The target is a DUF4116 domain-containing protein from an unclassified Variovorax. Its binding site is formed mostly by helices, along with the loops between them, and it mixes hydrophobic and aromatic side chains with charges of both signs.

Target sequence: MNAALQTNAAYYARLLATVQHNGFLLRTINRREWTEELMLAAVRSEGRALQLIPDPSQAVIRAAVEQDGDALRYVVEQTDEICAVACRQWLSALHHIADDDMRERVIEELIEEGVLSNHPFNEAANAPAYAG

The binder is a 63-residue minibinder that meets this site with two helices.

Starting design: MKKKKKMSKATKRRIIRLLMKIMRLFKKLADRSPNRHAVKAFLNQIIAQIFRKLLEEAEEEEQ

Computed backbone of the complex, before any changes:
């Protein structure tokens, strides 16, 4: 049996399990091993782990703010879309928007959307899918 | 209300200031909770309902 091949697969599985358990543990992993998959797993476990990742992809940024809107504070180049995603997850993330004009635009978008879709958490929060 | 005028800028600013104050209080509540993410989701629903009610009242006054 080739021990090197078996070791690589087992080793990578342990890396994934580590960050899935605690996204901040990404910092203990050698930077050369930071695949897109590993970084996504870390921020999906803990969105604030975004602060550990230099130059994150848009997918990593989005996953982070979807997990925890407070992760918006670690987004260097904020966009209307990312800010809106963060604020939908946690409205207080509005305080992390650096640009005043962008914050006002995001608030206006949330006003339009929030008024129209105020039930998604109620359906996720315990309602069985039997009403029709 | 898509079919009618939007509320005035002054009214919109007042509503936003009130929401920012409420959200600051709700952040303190969420940060103290052991179930932070579930509390945030619940508090978001409450904020949205408060905002909807304020918006409806503002539109009625302008009519």
């Amino acid at each position: 049996m080739n021990a090197a091949l078996q070791t690589n697969a087992a080793y990578y599985a342990r890396l994934l399990a580590t960050v899935q358990h605690n996204g901040f543990l990404l910092r203990t992993i050698n930077r050369r091993e930071w695949t897109e998959e590993l970084m996504l797993a870390a921020v999906r476990s803990e969105g604030r782990a975004l602060q550990l990742i230099p130059d994150p992809s848009q997918a990593v940024i989005r996953a982070a703010v979807e997990q925890d809107g407070d992760a918006l504070r670690y987004v260097v180049e904020q966009t209307d879309e990312i800010c809106a995603v963060a604020c939908r997850q946690w409205l207080s993330a509005l305080h992390h928007i650096a640009d005043d004009d962008m914050r006002e635009r995001v608030i206006e978008e949330l006003i339009e959307e929030g008024v129209l879709s105020n039930h998604p958490f109620n359906e996720a929060a315990n309602a069985p899918a039997y009403a029709g | 209300m898509k079919k009618k005028k939007k509320m005035s800028k002054a009214t919109k600013r007042r509503i936003i200031r009130l929401l920012m104050k409420i959200m600051r209080l709700f952040k303190k509540l969420a940060d103290r909770s052991p179930n932070r993410h579930a509390v945030k989701a619940f508090l978001n629903q409450i904020i949205a309902q408060i905002f909807r009610k304020l918006l409806e009242e503002a539109e009625e006054e302008e009519q």

Whether a mutation helps or harms binding is a computed prediction, as is every structure described here, and none of it has been checked by experiment. Each mutant is made from the best design so far and compared with it. Mutations are always in the binder.

The first mutant combines K to S at position 40 with A to S at position 48, both in helix 2. K40 forms salt bridges with target D68 and D70 and rests against target W90, while A48 has no steady contact. The predicted effect is negative, and the starting design stays. The model cannot place this mutant on the target with confidence. Losing the lysine's reach and contacts is a plausible cause, but the two mutations are not tested separately.

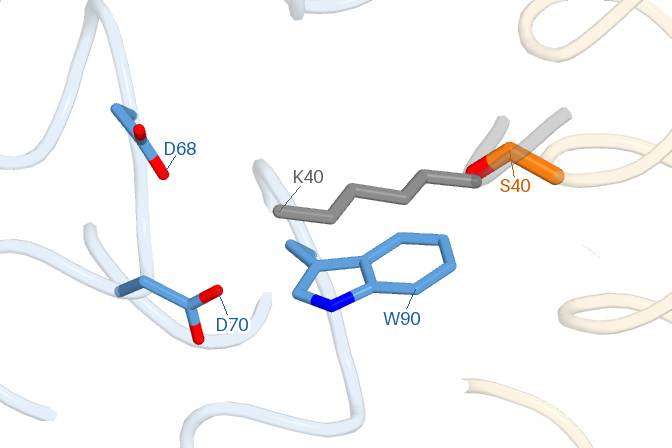
K to S at position 40, with the old side chain in gray, the new one in orange, and target D68, D70 and W90 in blue. Here and below, any dashes link polar atoms that lie close in one sampled model; the text follows the consensus of the predictions, so the two can differ.

Next come M to A at position 23, in helix 1, and Q to E at position 45, in helix 2. M23 lies against target L91, S92 and L94, and Q45 grazes target F121 and N122. This mutant is a better predicted binder, and both mutations are carried forward. The binder shifts, with A23 touching target S92 and E45 finding no steady partner. A smaller side chain may let helix 1 settle differently, though either mutation could be responsible.

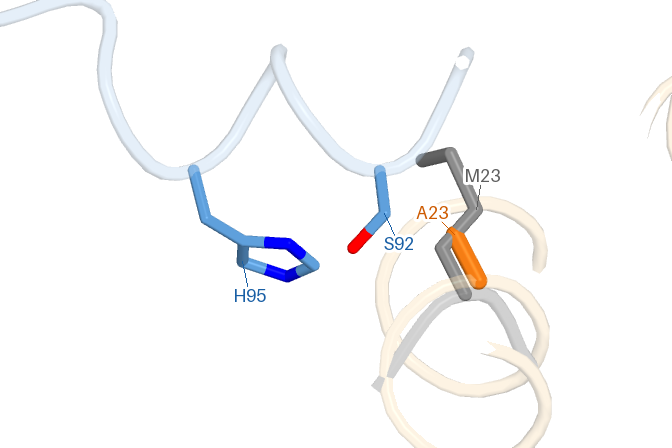
M to A at position 23 near target S92 and H95, with the old binder laid onto the new pose.

M to D at position 20 replaces a helix 1 residue that contacts target L94, H95 and R103 and makes a backbone hydrogen bond to that histidine. By the model, the mutant is less likely to bind, so M20 stays. D20 touches and hydrogen bonds to target H95 but no longer reaches L94 or R103. A short, charged side chain probably covers this partly hydrophobic patch poorly.

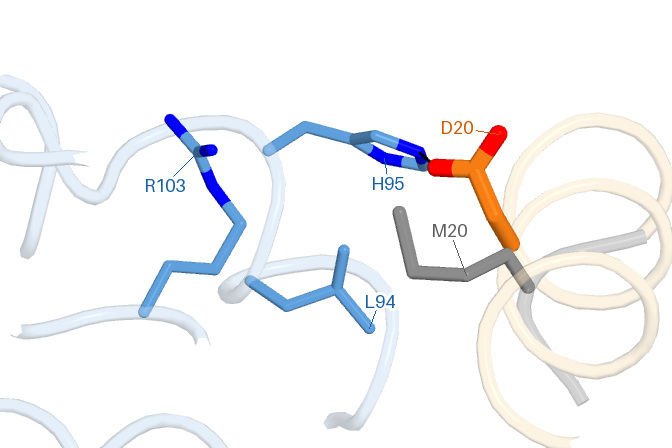
M to D at position 20, with target L94, H95 and R103.

One turn away, I to L at position 16 alters a residue that sits against target I107. The result is a poorer predicted binder and is set aside. L16 touches target R103 as well as I107, but binder N44 loses its hydrogen bond to the backbone of target R88. The two side chains differ only in branching, so shape may affect how the whole binder sits.

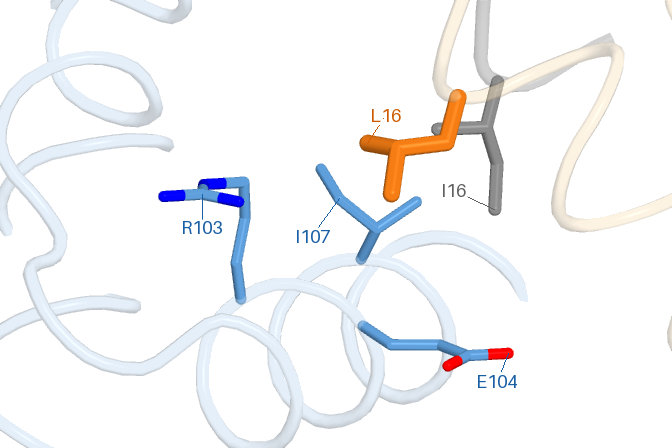
I to L at position 16, with target R103, E104 and I107.

In helix 2, R to Y at position 36 replaces an arginine lying close to the positive charge of target R48. The predicted effect is strongly positive, and this becomes the best design so far. Y36 lies against target R48 and D68 and hydrogen bonds to D68. The likely reason for the gain is that a neutral ring turns repulsion into packing. The pose also shifts: binder I16 and A23 gain contacts with target R103 and H95 respectively, while binder K40 loses its salt bridge to target D70.

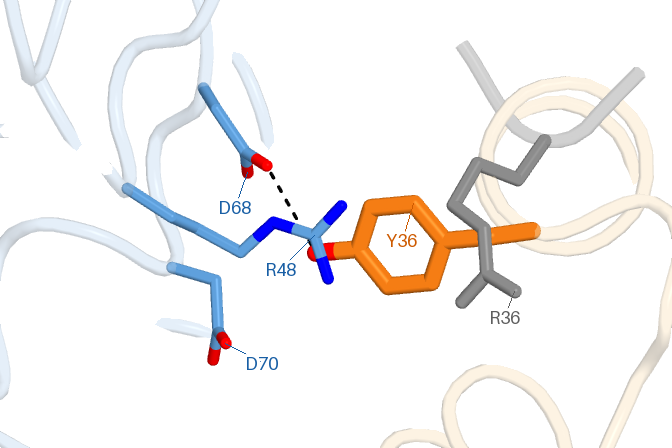
R to Y at position 36, with target R48, D68 and D70.

K to F at position 4 changes a loop residue near the binder's N terminus that has no lasting contact with the target. The mutant is a far poorer predicted binder, and K4 stays. F4 reaches target I107, E108 and I111, and nearby binder residues also gain contacts, but the pose moves and binder I16 and A23 lose target R103 and H95. The new ring may draw helix 1 out of a more favorable position.

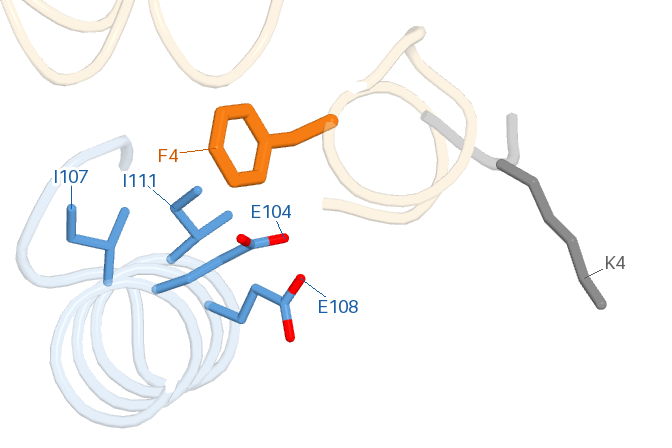
K to F at position 4 near target E104, I107, E108 and I111, with the old binder laid onto the new pose.

E to A at position 45 removes a helix 2 glutamate that has no steady target partner at this stage. The model finds this mutant much less likely to bind, so E45 is retained. A45 has no steady partner either, and the contacts do not explain the result.

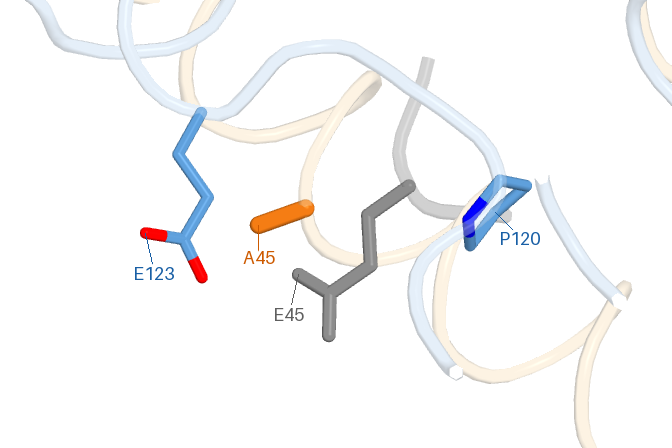
E to A at position 45, with target P120 and E123.

Back in helix 1, R to V at position 13 replaces a residue that forms salt bridges with target D101 and E104. The predicted effect is strongly negative, and the mutation is dropped. V13 makes no steady contact, the binder shifts, and binder I16 and A23 lose part of their packing. The arginine probably helps hold helix 1 against this acidic stretch, which a short, neutral valine cannot do.

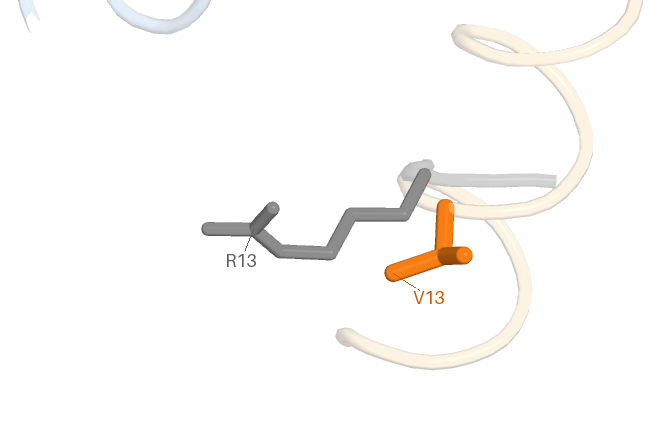
R to V at position 13, with the old binder laid onto the new pose and no target residue close enough to draw.

K to E at position 40 reverses the charge of a residue that now pairs with target D68 and leans on target W90. This gives a poorer predicted binder, so the lysine remains. E40 sits near the like charge of target D70, and in the shifted pose binder M20 loses target L94 and H95. Repulsion from the acidic patch is a reasonable explanation.

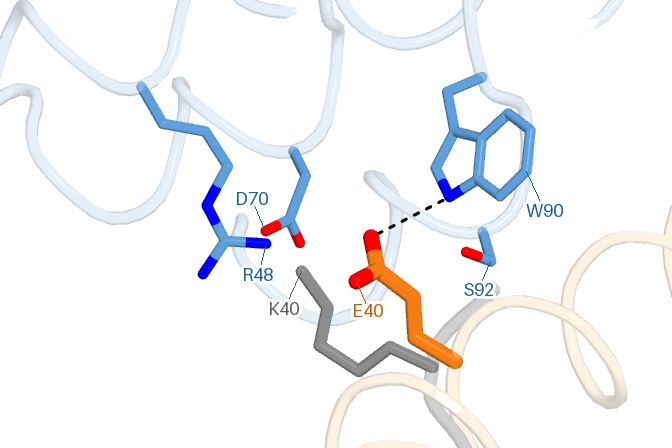
K to E at position 40 near target R48, D70, W90 and S92, with the old binder laid onto the new pose.

K to D at position 27 reverses a charge in helix 1. K27 forms a salt bridge with target D70 and touches target H95, H96 and the positively charged R73. The mutant is more likely to bind, by the model, and becomes the best design so far. D27 forms a salt bridge with target R73 and hydrogen bonds to target W90, H95 and H96. Elsewhere, binder R52 gains a hydrogen bond to the backbone of target L116. This cluster of hydrogen bond donors seems to suit a carboxylate well enough to outweigh the nearby negative charge of target D70.

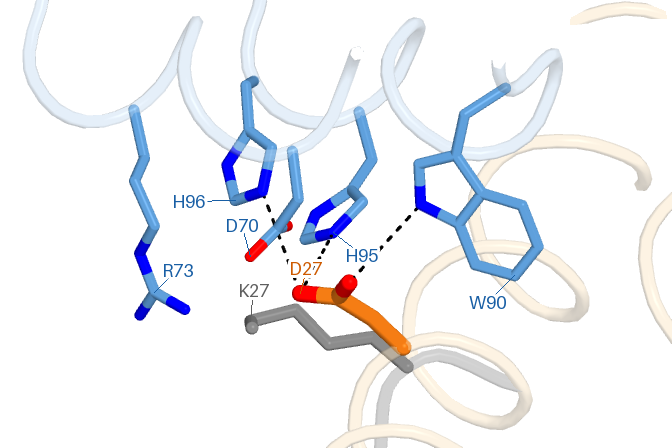
K to D at position 27, with target D70, R73, W90, H95 and H96.

Another helix 1 mutant pairs K to F at position 12 with D to E at position 27. K12 forms salt bridges with target E104 and E108, and D27 holds the network just described. The predicted effect is negative, and neither mutation is kept. F12 lies against target E104, I107 and E108 without the salt bridges, while E27 keeps most of the network but loses the hydrogen bond to target W90. Either loss could contribute.

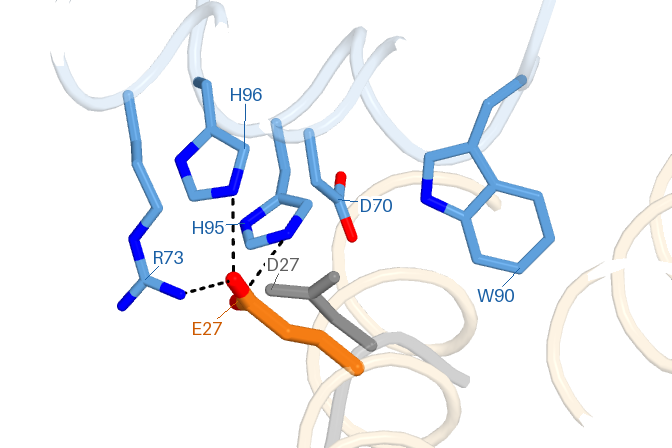
D to E at position 27, with target D70, R73, W90, H95 and H96.

Q to L at position 49 changes a helix 2 residue that only brushes target F121. The predicted effect is about neutral, and Q49 stays. L49 makes no steady contact, which suggests that neither side chain adds much to the interface.

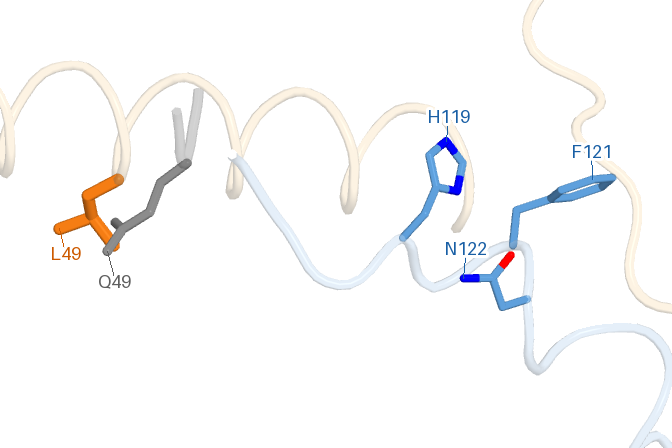
Q to L at position 49, with target H119, F121 and N122.

F to Y at position 51 adds a hydroxyl to a helix 2 ring that sits among target L91, I107, I111 and L116. By the model, this mutant is less likely to bind, and it is not carried forward. Y51 loses target I111, and binder R52 loses its bond to the backbone of target L116. A polar group is probably costly among these hydrophobic side chains.

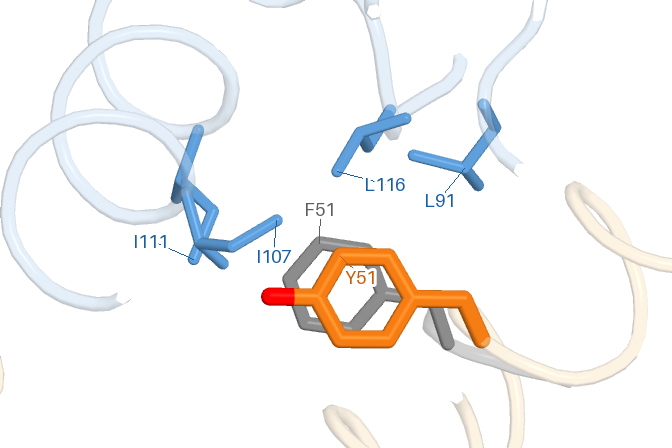
F to Y at position 51, with target L91, I107, I111 and L116.

M to I at position 20 is then combined with K to Q at position 40. M20 contacts target L94, H95 and R103, and K40 engages target D68 and W90. The mutant is about as likely to bind, by the model, so the best design so far is unchanged. I20 keeps target L94 and R103, while Q40 hydrogen bonds to target D68 and still rests on W90. Both preserve contacts that earlier replacements at these positions lose, which may explain the tolerance, although opposing effects could also cancel.

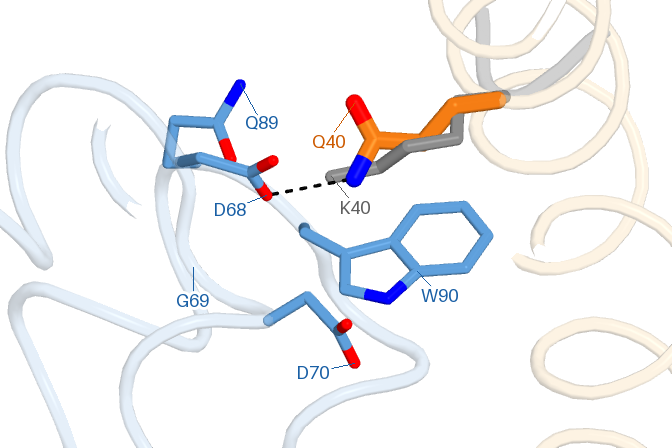
K to Q at position 40, with target D68, G69, D70, Q89 and W90.

L to M at position 19, in helix 1, comes with N to H at position 44, in helix 2. L19 skims target L94, while N44 touches target W90 and hydrogen bonds to the backbone of target Q89 and L91. The pair makes a poorer predicted binder and is discarded. M19 remains at the margin. H44 keeps the bond to target L91 but not Q89, and binder R52 loses its bond to target L116. The bulkier ring may fit this stretch of backbone less well, but its effect is not isolated.

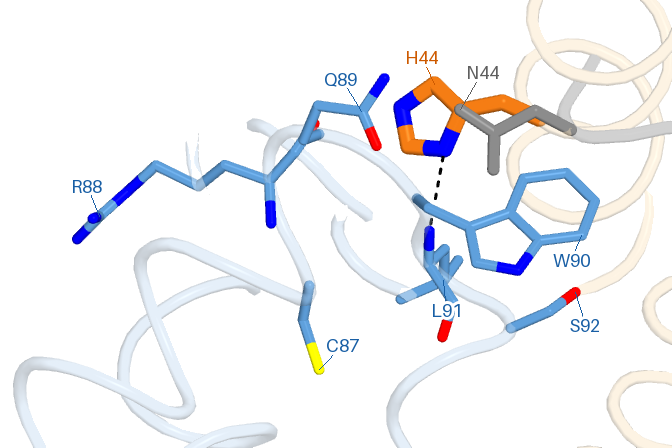
N to H at position 44, with target C87 through S92.

F to Q at position 26 replaces a helix 1 ring that makes only light contact with target W90 and S92. The predicted effect is negative and large, so F26 stays. Q26 touches the same residues just as lightly, but hydrogen bonds disappear between binder D27 and target H96, and between binder R52 and target L116. The ring may support the binder's own packing, since its direct contacts do not explain so large a change.

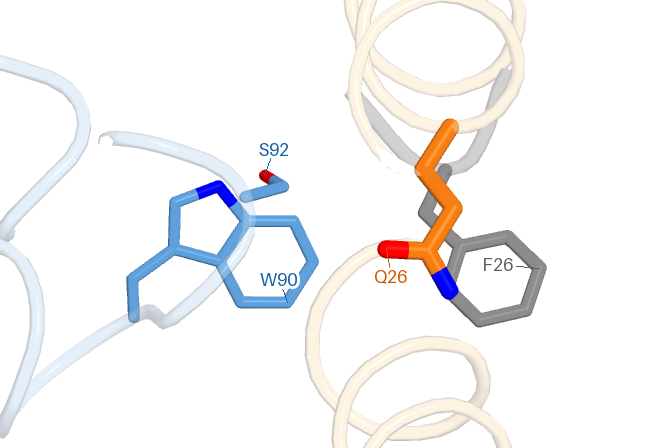
F to Q at position 26, with target W90 and S92.

The best design overall carries M to A at position 23, K to D at position 27, R to Y at position 36 and Q to E at position 45. It is a far better predicted binder than the starting design, and its interface is modelled with confidence.

Final design: MKKKKKMSKATKRRIIRLLMKIARLFDKLADRSPNYHAVKAFLNEIIAQIFRKLLEEAEEEEQ

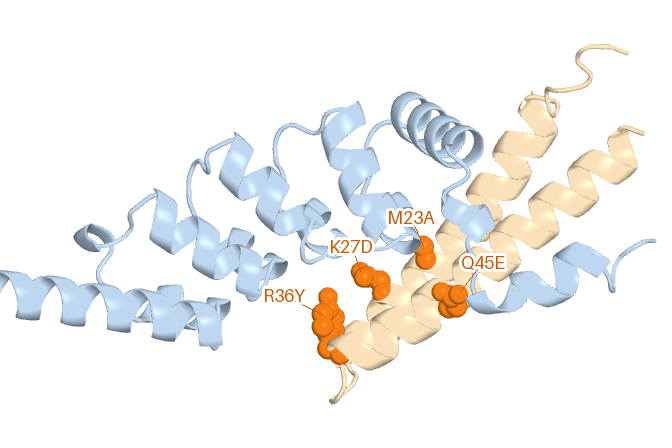
The whole final complex, with the target in pale blue, the binder in pale orange and the side chains that differ from the start as orange spheres.

Along binder helix 1, the predictions favor positive charges facing the target's acidic D101, E104 and E108, clearly at position 13 and more tentatively at 12. They favor isoleucine over leucine at 16, and a hydrophobic residue at 20 that reaches target L94 and R103. Position 27 does best with an aspartate among target R73, W90, H95 and H96, and its neighbor at 26 is much better as phenylalanine than as glutamine. Alanine at 23 is supported only in combination with glutamate at 45.

Along helix 2, the predictions favor tyrosine at 36 against target R48 and D68, and a long hydrogen bond donor at 40 that spans target D68 and W90. Asparagine at 44 appears to suit the target backbone, and phenylalanine at 51 suits the hydrophobic patch around target I111. Glutamate is strongly preferred to alanine at 45, and in the final model it lies against target H119 and F121. The changes to avoid, by the model, are a positive charge at 36, a negative charge at 20 or 40, a hydroxyl on the ring at 51, and a phenylalanine at loop position 4, which adds contacts but appears to unseat the binder.